Researcher: The target is an NAD-dependent epimerase/dehydratase family protein from Enterobacterales: MRKNLLTLLFFLFCSNVIAGQDVLTAFPKTGEFKFVWSSTNAVYKSQDGKVTVRCNFDDSFKGVDDDAEPYIATTFICQNGINLILKQVKSNNNAWMLLTDKKGKLLNEIQVLIDKQTY

The starting binder is a nanobody: QVQLVETGGGLVQPGGSLRLSCTASGFTFSDYFMNWVRQAPGKGLEWLSGITLDGDSTYYADSVKGRFTISRDNAKNTLYLQMNSLQPDDTAVYFCAKTRVYYPGLIGEGKKIIWGQGTQVTVSS

Structure prediction before any mutation:
């Protein structure tokens, strides 16, 4: 019987959640992973539960990309030596997770959905 | 104490050239991605160029590609921007910025990074 990964992830993450804190979840439509973060905590977890990576918040800011589309970006430094960037286009619901190595080389770019929950 | 100091701005005629410098202190310069951004009068920040920690990759916005060249000298803790074929719409305050997590063009309003005071570039007949 597979354990409920979503319940386990919420349990581990929610034990560190402060009242009034926003908790956001990024995930691809295919469901291979979830990335859950707040102002104090960030965790990547694979669907099968075999990969768990803790990340530290780096920065959050607004910008305009080369196509003149305004966006919000949130950046993280992860324990596995990977940098993680979430780019959310403000004019629509398109969001992208960008993974780079420590030297800024793009390793992967994945379209994601982002859910927000305030506690 | 972390500081970035931009120099080399000034008044130049259209078609002219300038070389900007950004001198860093108070942190390990070679651990950071470096960027040039500008702010024209009445406009928001525009990312221009970025360079990786060791200088092995450089990136440019389309508006400056082919005219501007970014470089760094980690031994001197200095970032450079060579600007050629300057035009009146290049008139702006130019800033350097350090970032720890890097992706080209990912610099914007509210970013919690250290900026210098900027150096004015004016392109006018």

How does it sit, numbering each chain sequentially?

Modeller: Its CDR3 lies along the target's strands, with Val101 against target Asp58, Thr75, Ile77, Asn83 and Ile85. Binder Phe33 and Asp54 meet the loop around target Lys103. All structures and binding effects here are computed, not measured.

Researcher: Does V101L+L106H damage binding? Val101 occupies that strand patch, and binder Leu106 touches target Phe61 and Tyr71.

Modeller: It does; predicted binding suffers. No reliable pose emerges, though histidine may be too polar for those aromatic neighbours.

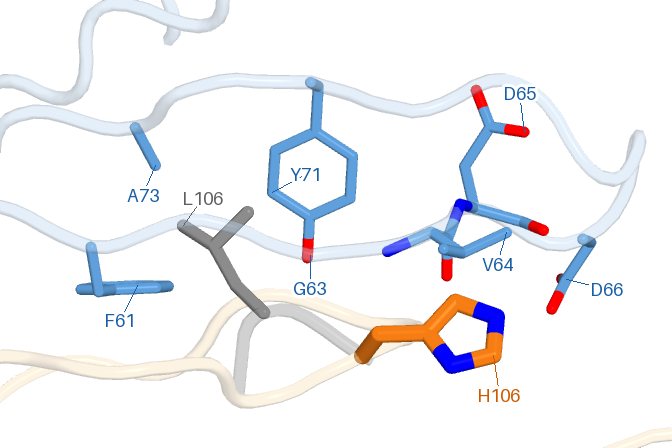
L106H overlaid on the earlier pose near target Phe61 and Tyr71, with the old side chain gray, the new orange and target residues blue. Only one of the repeated predictions is pictured each time, with dashes for its possible hydrogen bonds; the text follows the consensus of the predictions, so the two can differ.

Researcher: Binder Phe33 touches target Lys103 and Gly104, and Arg100 touches target Ile77. Is binding better or worse after F33Y+R100V?

Modeller: Worse, by prediction. The pose is uncertain, so contacts cannot say why.

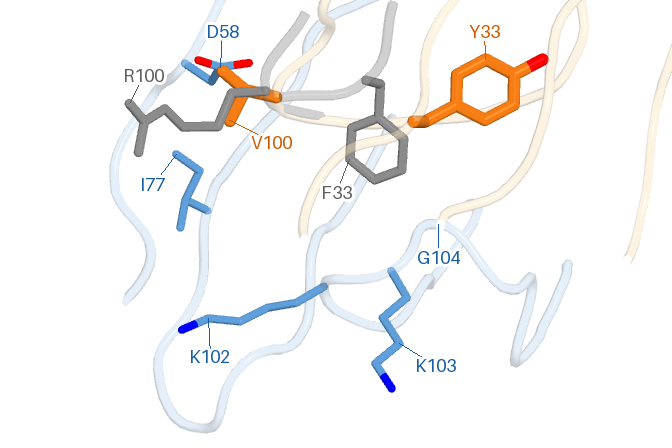
F33Y+R100V with target Asp58, Ile77 and Lys103.

Researcher: In CDR2, Thr52 grazes target Lys103 and Leu53 grazes target Lys102. Does T52S+L53Y outperform the starting design?

Modeller: Yes, it is predicted to, and both mutations carry forward. Ser52 remains marginal, while Tyr53 rests against both lysines, plausibly laying its ring along their hydrocarbon stems. Binder Tyr59 gains a hydrogen bond to target Leu106's backbone, and binder Glu109 loses its backbone bond to target Lys62. Neither mutation can be credited alone.

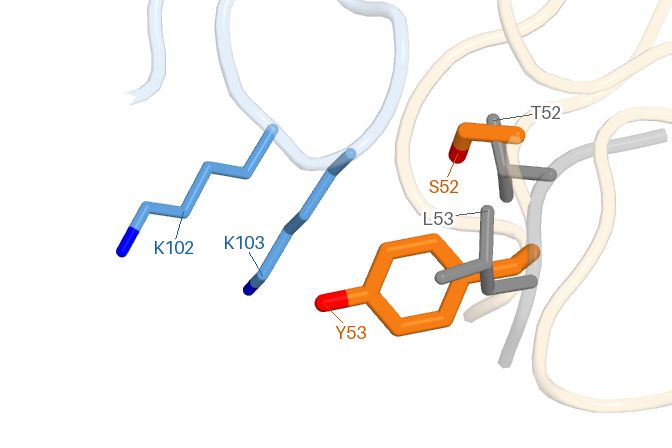
T52S+L53Y with target Lys102 and Lys103.

Researcher: Binder Gly105 now shares a backbone hydrogen bond with target Val64, and Gly110 skims target Asp59 and Ser60. Does G105Y+G110Y sacrifice binding strength?

Modeller: Yes, predicted strength falls sharply, with no dependable pose. CDR3 may need glycine's smallness or flexibility at one or both sites.

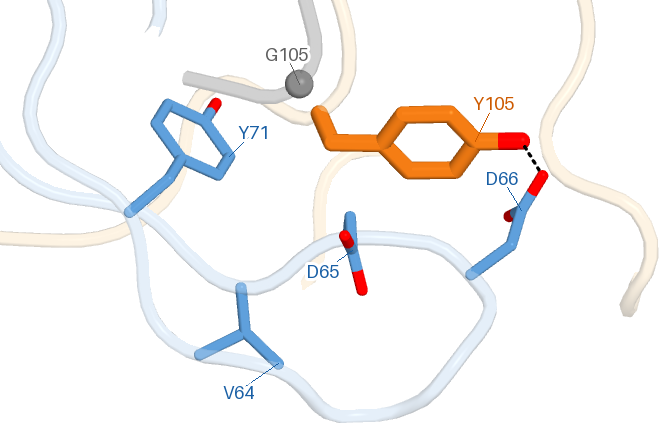
G105Y with target Val64, Asp66 and Tyr71.

Researcher: Would S52Y+E109F bind less well than the best design so far? Ser52 brushes target Lys103, and Glu109 forms a salt bridge with target Lys62.

Modeller: Yes, far less well in the prediction. Its placement is unclear, but phenylalanine cannot keep that charge pair, and tyrosine might crowd CDR2.

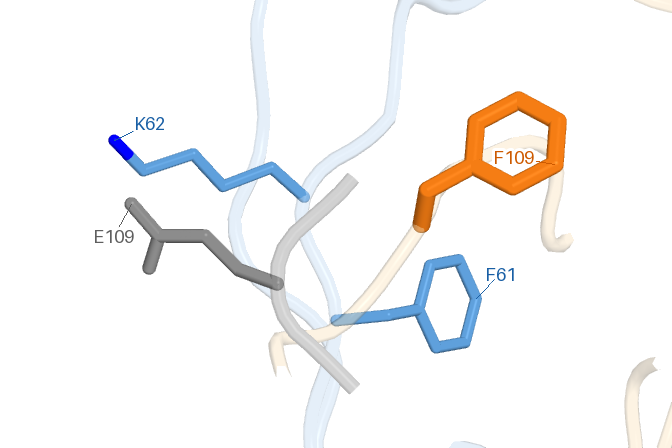
E109F overlaid on the earlier pose near target Phe61 and Lys62.

Researcher: Does S52E+R100N damage binding? Ser52 lies by target Lys103, while Arg100 pairs with target Asp58, touches target Ile77 and hydrogen-bonds to target Asn83.

Modeller: It does; modelled binding suffers badly. Without a trustworthy pose, neither mutation can be singled out.

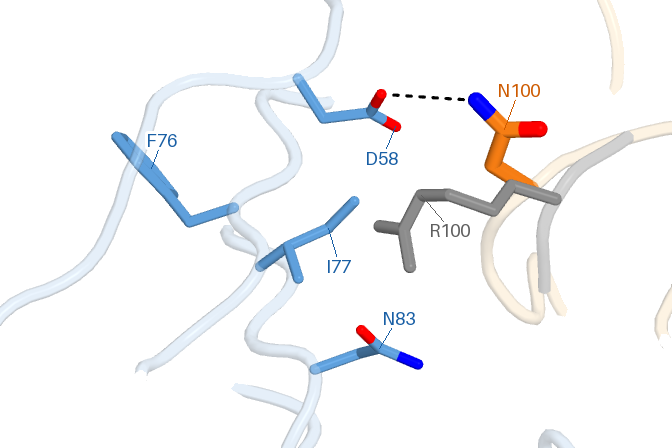
R100N with target Asp58, Ile77 and Asn83.

Researcher: Binder Tyr103 touches target Phe61 and Thr75, and binder Leu106 shares that phenylalanine. Better or worse after Y103H+L106Y?

Modeller: Worse, as computed. His103 contacts target Phe61 and Tyr71, while Tyr106 keeps target Phe61 and adds a bond from its backbone to target Tyr71. Lost packing against target Thr75 may outweigh the additions.

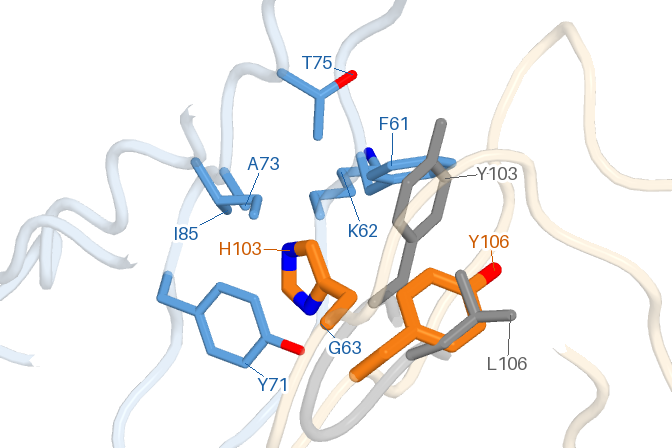
Y103H+L106Y with target Phe61, Tyr71 and Thr75.

Researcher: Binder Tyr102 leans on target Leu106, and Gly108 bonds backbone to backbone with target Lys62. Does Y102K+G108H outperform the best design so far?

Modeller: No, it is predicted to underperform greatly, with no settled pose. Lysine may be unwelcome beside the target's lysine-rich loop, or histidine may disturb the backbone pairing.

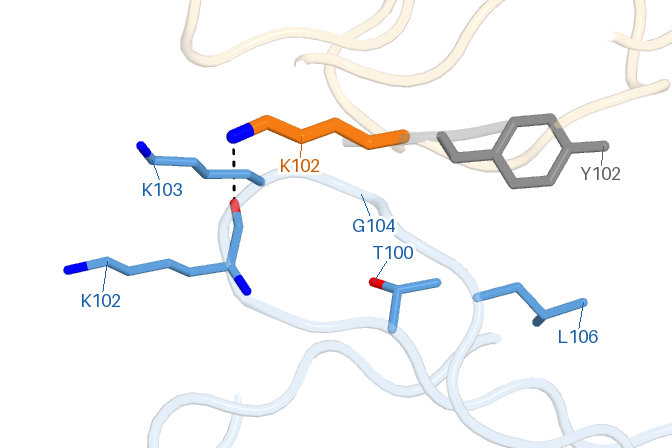
Y102K with target Lys102, Lys103 and Leu106.

Researcher: Does L106I+I113L sacrifice strength? Binder Leu106 rests on target Phe61, and Ile113 just reaches target Asp59 and Phe61.

Modeller: Yes, much of the expected strength goes, and the pose is unresolved. Both swaps only move a branch point, suggesting that shape matters beyond hydrophobicity.

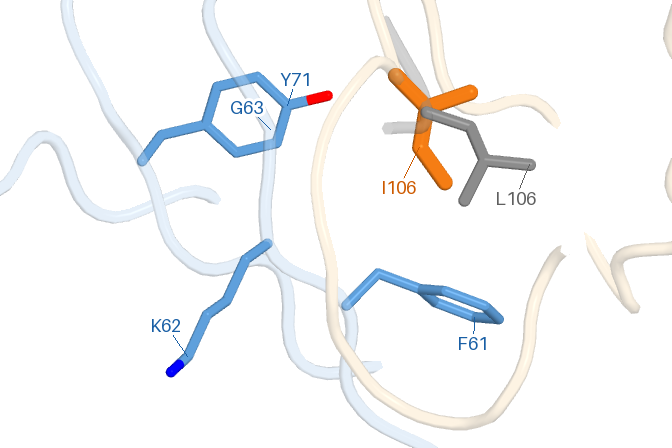
L106I with target Phe61 and Tyr71.

Researcher: Binder Ser57 grazes target Lys105, and Gly108 holds the backbone of target Lys62. Would S57G+G108L bind less well?

Modeller: Yes, predicted binding is far weaker. No pose is convincing, but this second setback involving Gly108 hints that a side chain fits poorly there.

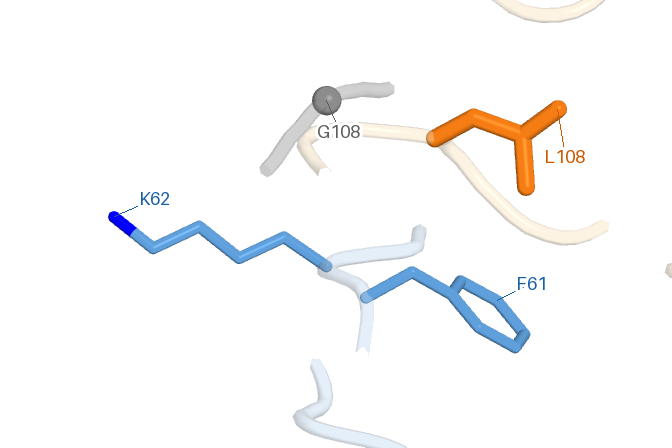
G108L overlaid on the earlier pose near target Phe61 and Lys62.

Researcher: Assess whether D54G+Y103A damages binding. Asp54 forms a salt bridge with target Lys103, and binder Tyr103 covers target Phe61 and Thr75.

Modeller: It does, severely, in the model. The geometry is uncertain, but removing both a charge pair and an aromatic ring is a plausible cause.

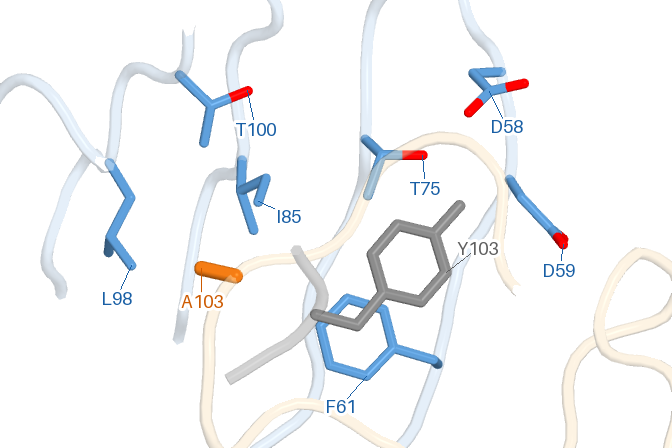
Y103A overlaid on the earlier pose near target Phe61 and Thr75.

Researcher: Better or worse after S57E+R100N? Ser57 hardly reaches target Lys105, and Arg100 engages target Asp58, Ile77 and Asn83.

Modeller: Far better, by prediction, so both carry forward. Glu57 lies against target Lys103 and Lys105, forming a salt bridge with the latter, and Asn100 hydrogen-bonds to target Asp58. Binder Phe33 and Ser52 gain packing against the lysine-rich loop, although binder Tyr59 and Tyr102 lose their contacts with target Leu106. An acid plausibly suits that loop. R100N also appears in the much poorer variant with S52E, so its partner seems to matter.

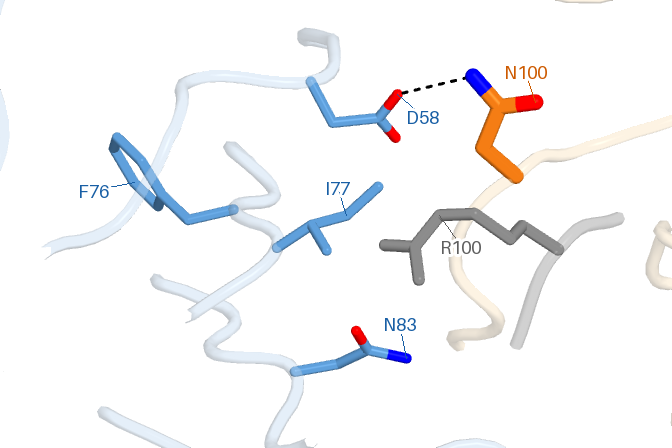
R100N with target Asp58, Ile77 and Asn83.

Researcher: Binder Ile107 touches target Lys62 and Gly63 and pairs with the lysine's backbone, while Gly110 skims target Asp59 to Phe61. Does I107Q+G110S outperform the best design so far?

Modeller: No, its computed binding is much poorer. Gln107 bonds to target Val64's backbone and Ser110 to target Asp59, but binder Gly105 and Lys111 lose their backbone bonds to those same residues. The new bonds seem to displace more useful ones.

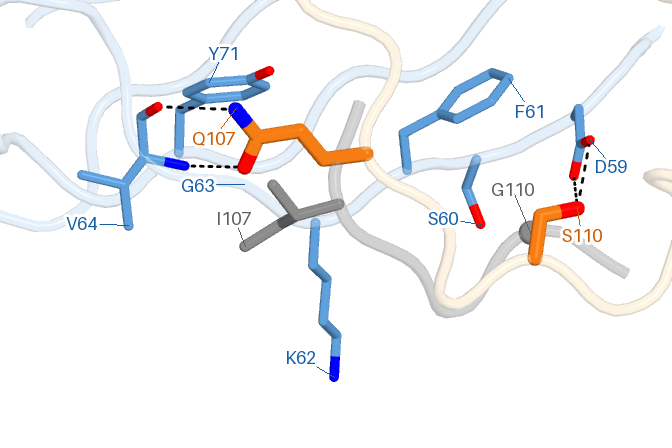
I107Q+G110S with target Asp59, Lys62 and Val64.

Researcher: Does E57S+I107P sacrifice strength? Glu57 pairs with the charge of target Lys105, and Ile107 with the backbone of target Lys62.

Modeller: Yes, the predicted loss is large. Ser57 only brushes target Lys103, Pro107 meets target Phe61, and binder Gly105 and Gly108 lose their backbone bonds. Proline has no amide hydrogen, which probably helps unravel the pairing.

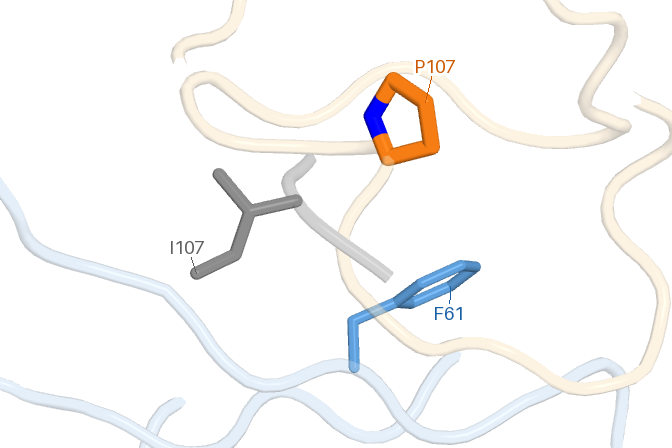
I107P near target Phe61, with the old binder overlaid on the new pose.

Researcher: Binder Gly105 bonds to target Val64, and binder Leu106 touches target Phe61. Would G105D+L106T bind less well?

Modeller: Yes, much less well, as modelled. Asp105 sits near target Asp66, where repulsion is likely. Thr106 hydrogen-bonds to target Tyr71 instead of covering target Phe61, binder Ile107 loses packing, and binder Glu57 loses its salt bridge.

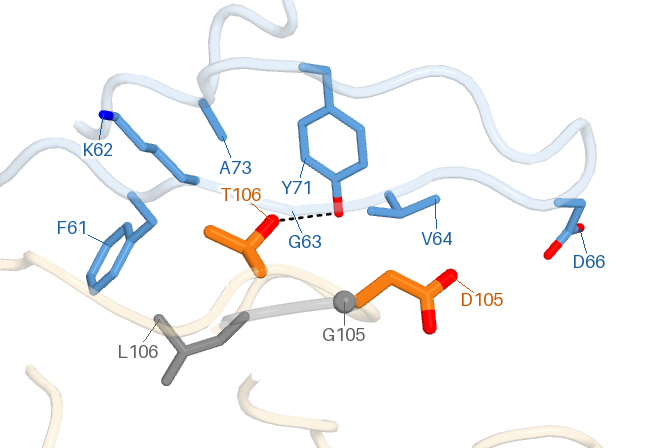
G105D+L106T with target Phe61, Asp66 and Tyr71.

Researcher: Does Y53F+G105P damage binding? Tyr53 lies on target Lys102 and Lys103, and Gly105 has that bond to target Val64.

Modeller: It does; expected binding drops steeply. Phe53 keeps both lysines, but Pro105's backbone bonds to target Tyr71 instead, and binder Pro104 loses its bond to that tyrosine. Binder Glu57's salt bridge also goes. Proline's inability to donate a hydrogen bond may be responsible.

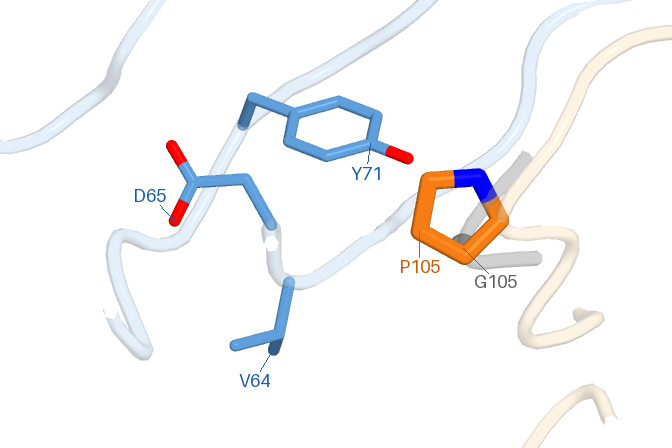
G105P with target Val64, Asp65 and Tyr71.

Researcher: Binder Glu57 contacts target Lys103 and Lys105, and Val101 touches target Asp58, Thr75, Ile77, Asn83 and Ile85. Better or worse after E57S+V101I?

Modeller: Better, the model predicts, and both are kept. Ser57 touches target Lys103, giving up the salt bridge, and Ile101 retains target Thr75, Ile77 and Asn83. Binder Tyr103 gains a hydrogen bond to target Asp58 and packing against target Phe61 and Thr75, while binder Phe33 loses its loop contacts. Isoleucine may reseat CDR3 favourably, though no variant isolates it.

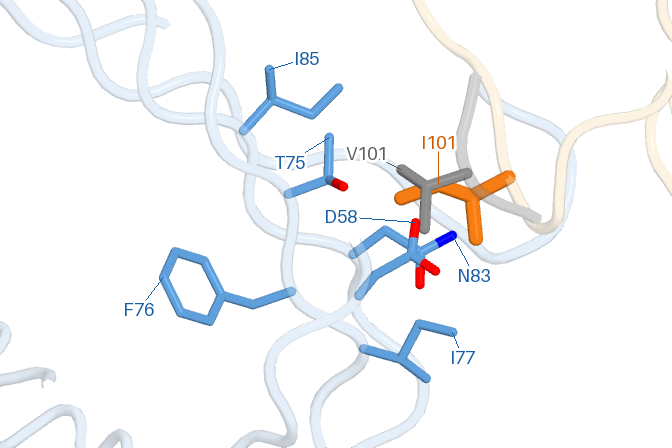
V101I with target Thr75, Ile77 and Asn83.

Researcher: Which design is best overall?

Modeller: That one, carrying T52S+L53Y+R100N+V101I, is predicted to bind far better than the start, with a confidently modelled interface: QVQLVETGGGLVQPGGSLRLSCTASGFTFSDYFMNWVRQAPGKGLEWLSGISYDGDSTYYADSVKGRFTISRDNAKNTLYLQMNSLQPDDTAVYFCAKTNIYYPGLIGEGKKIIWGQGTQVTVSS

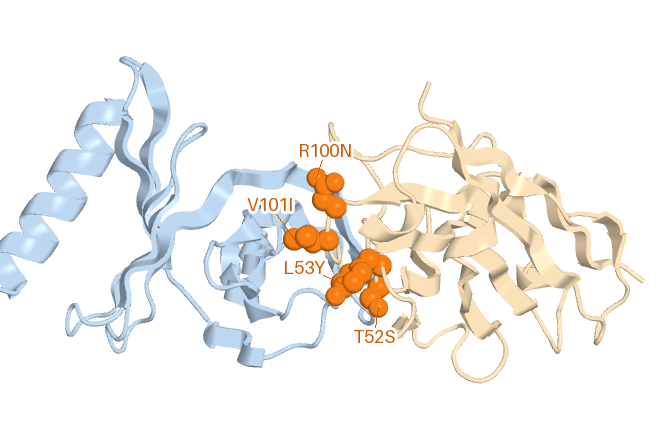
The final complex, with the target pale blue, the binder pale orange and side chains that differ from the start as orange spheres.

Researcher: What does this target want from a binder?

Modeller: The predictions favor a CDR3 whose backbone pairs with target Lys62 and Val64, through binder Gly105, Ile107 and Gly108. Around that, they favor hydrophobic binder Ile101 against target Thr75 and Ile77, and aromatic Tyr103 and aliphatic Leu106 of the binder against target Phe61. Polar partners complete it: binder Asn100 for target Asp58, and binder Glu109 for target Lys62. In CDR2, small Ser52, aromatic Tyr53 and acidic Asp54 and Asp56 suit the loop around target Lys103, while an acid at 57 appears dispensable.

They disfavor bulk replacing the CDR3 glycines, proline at binder 105 or 107, an acid near target Asp66, and the replacements tried for binder Tyr103 and Leu106. Because the mutations come in pairs, each single-position preference remains an inference.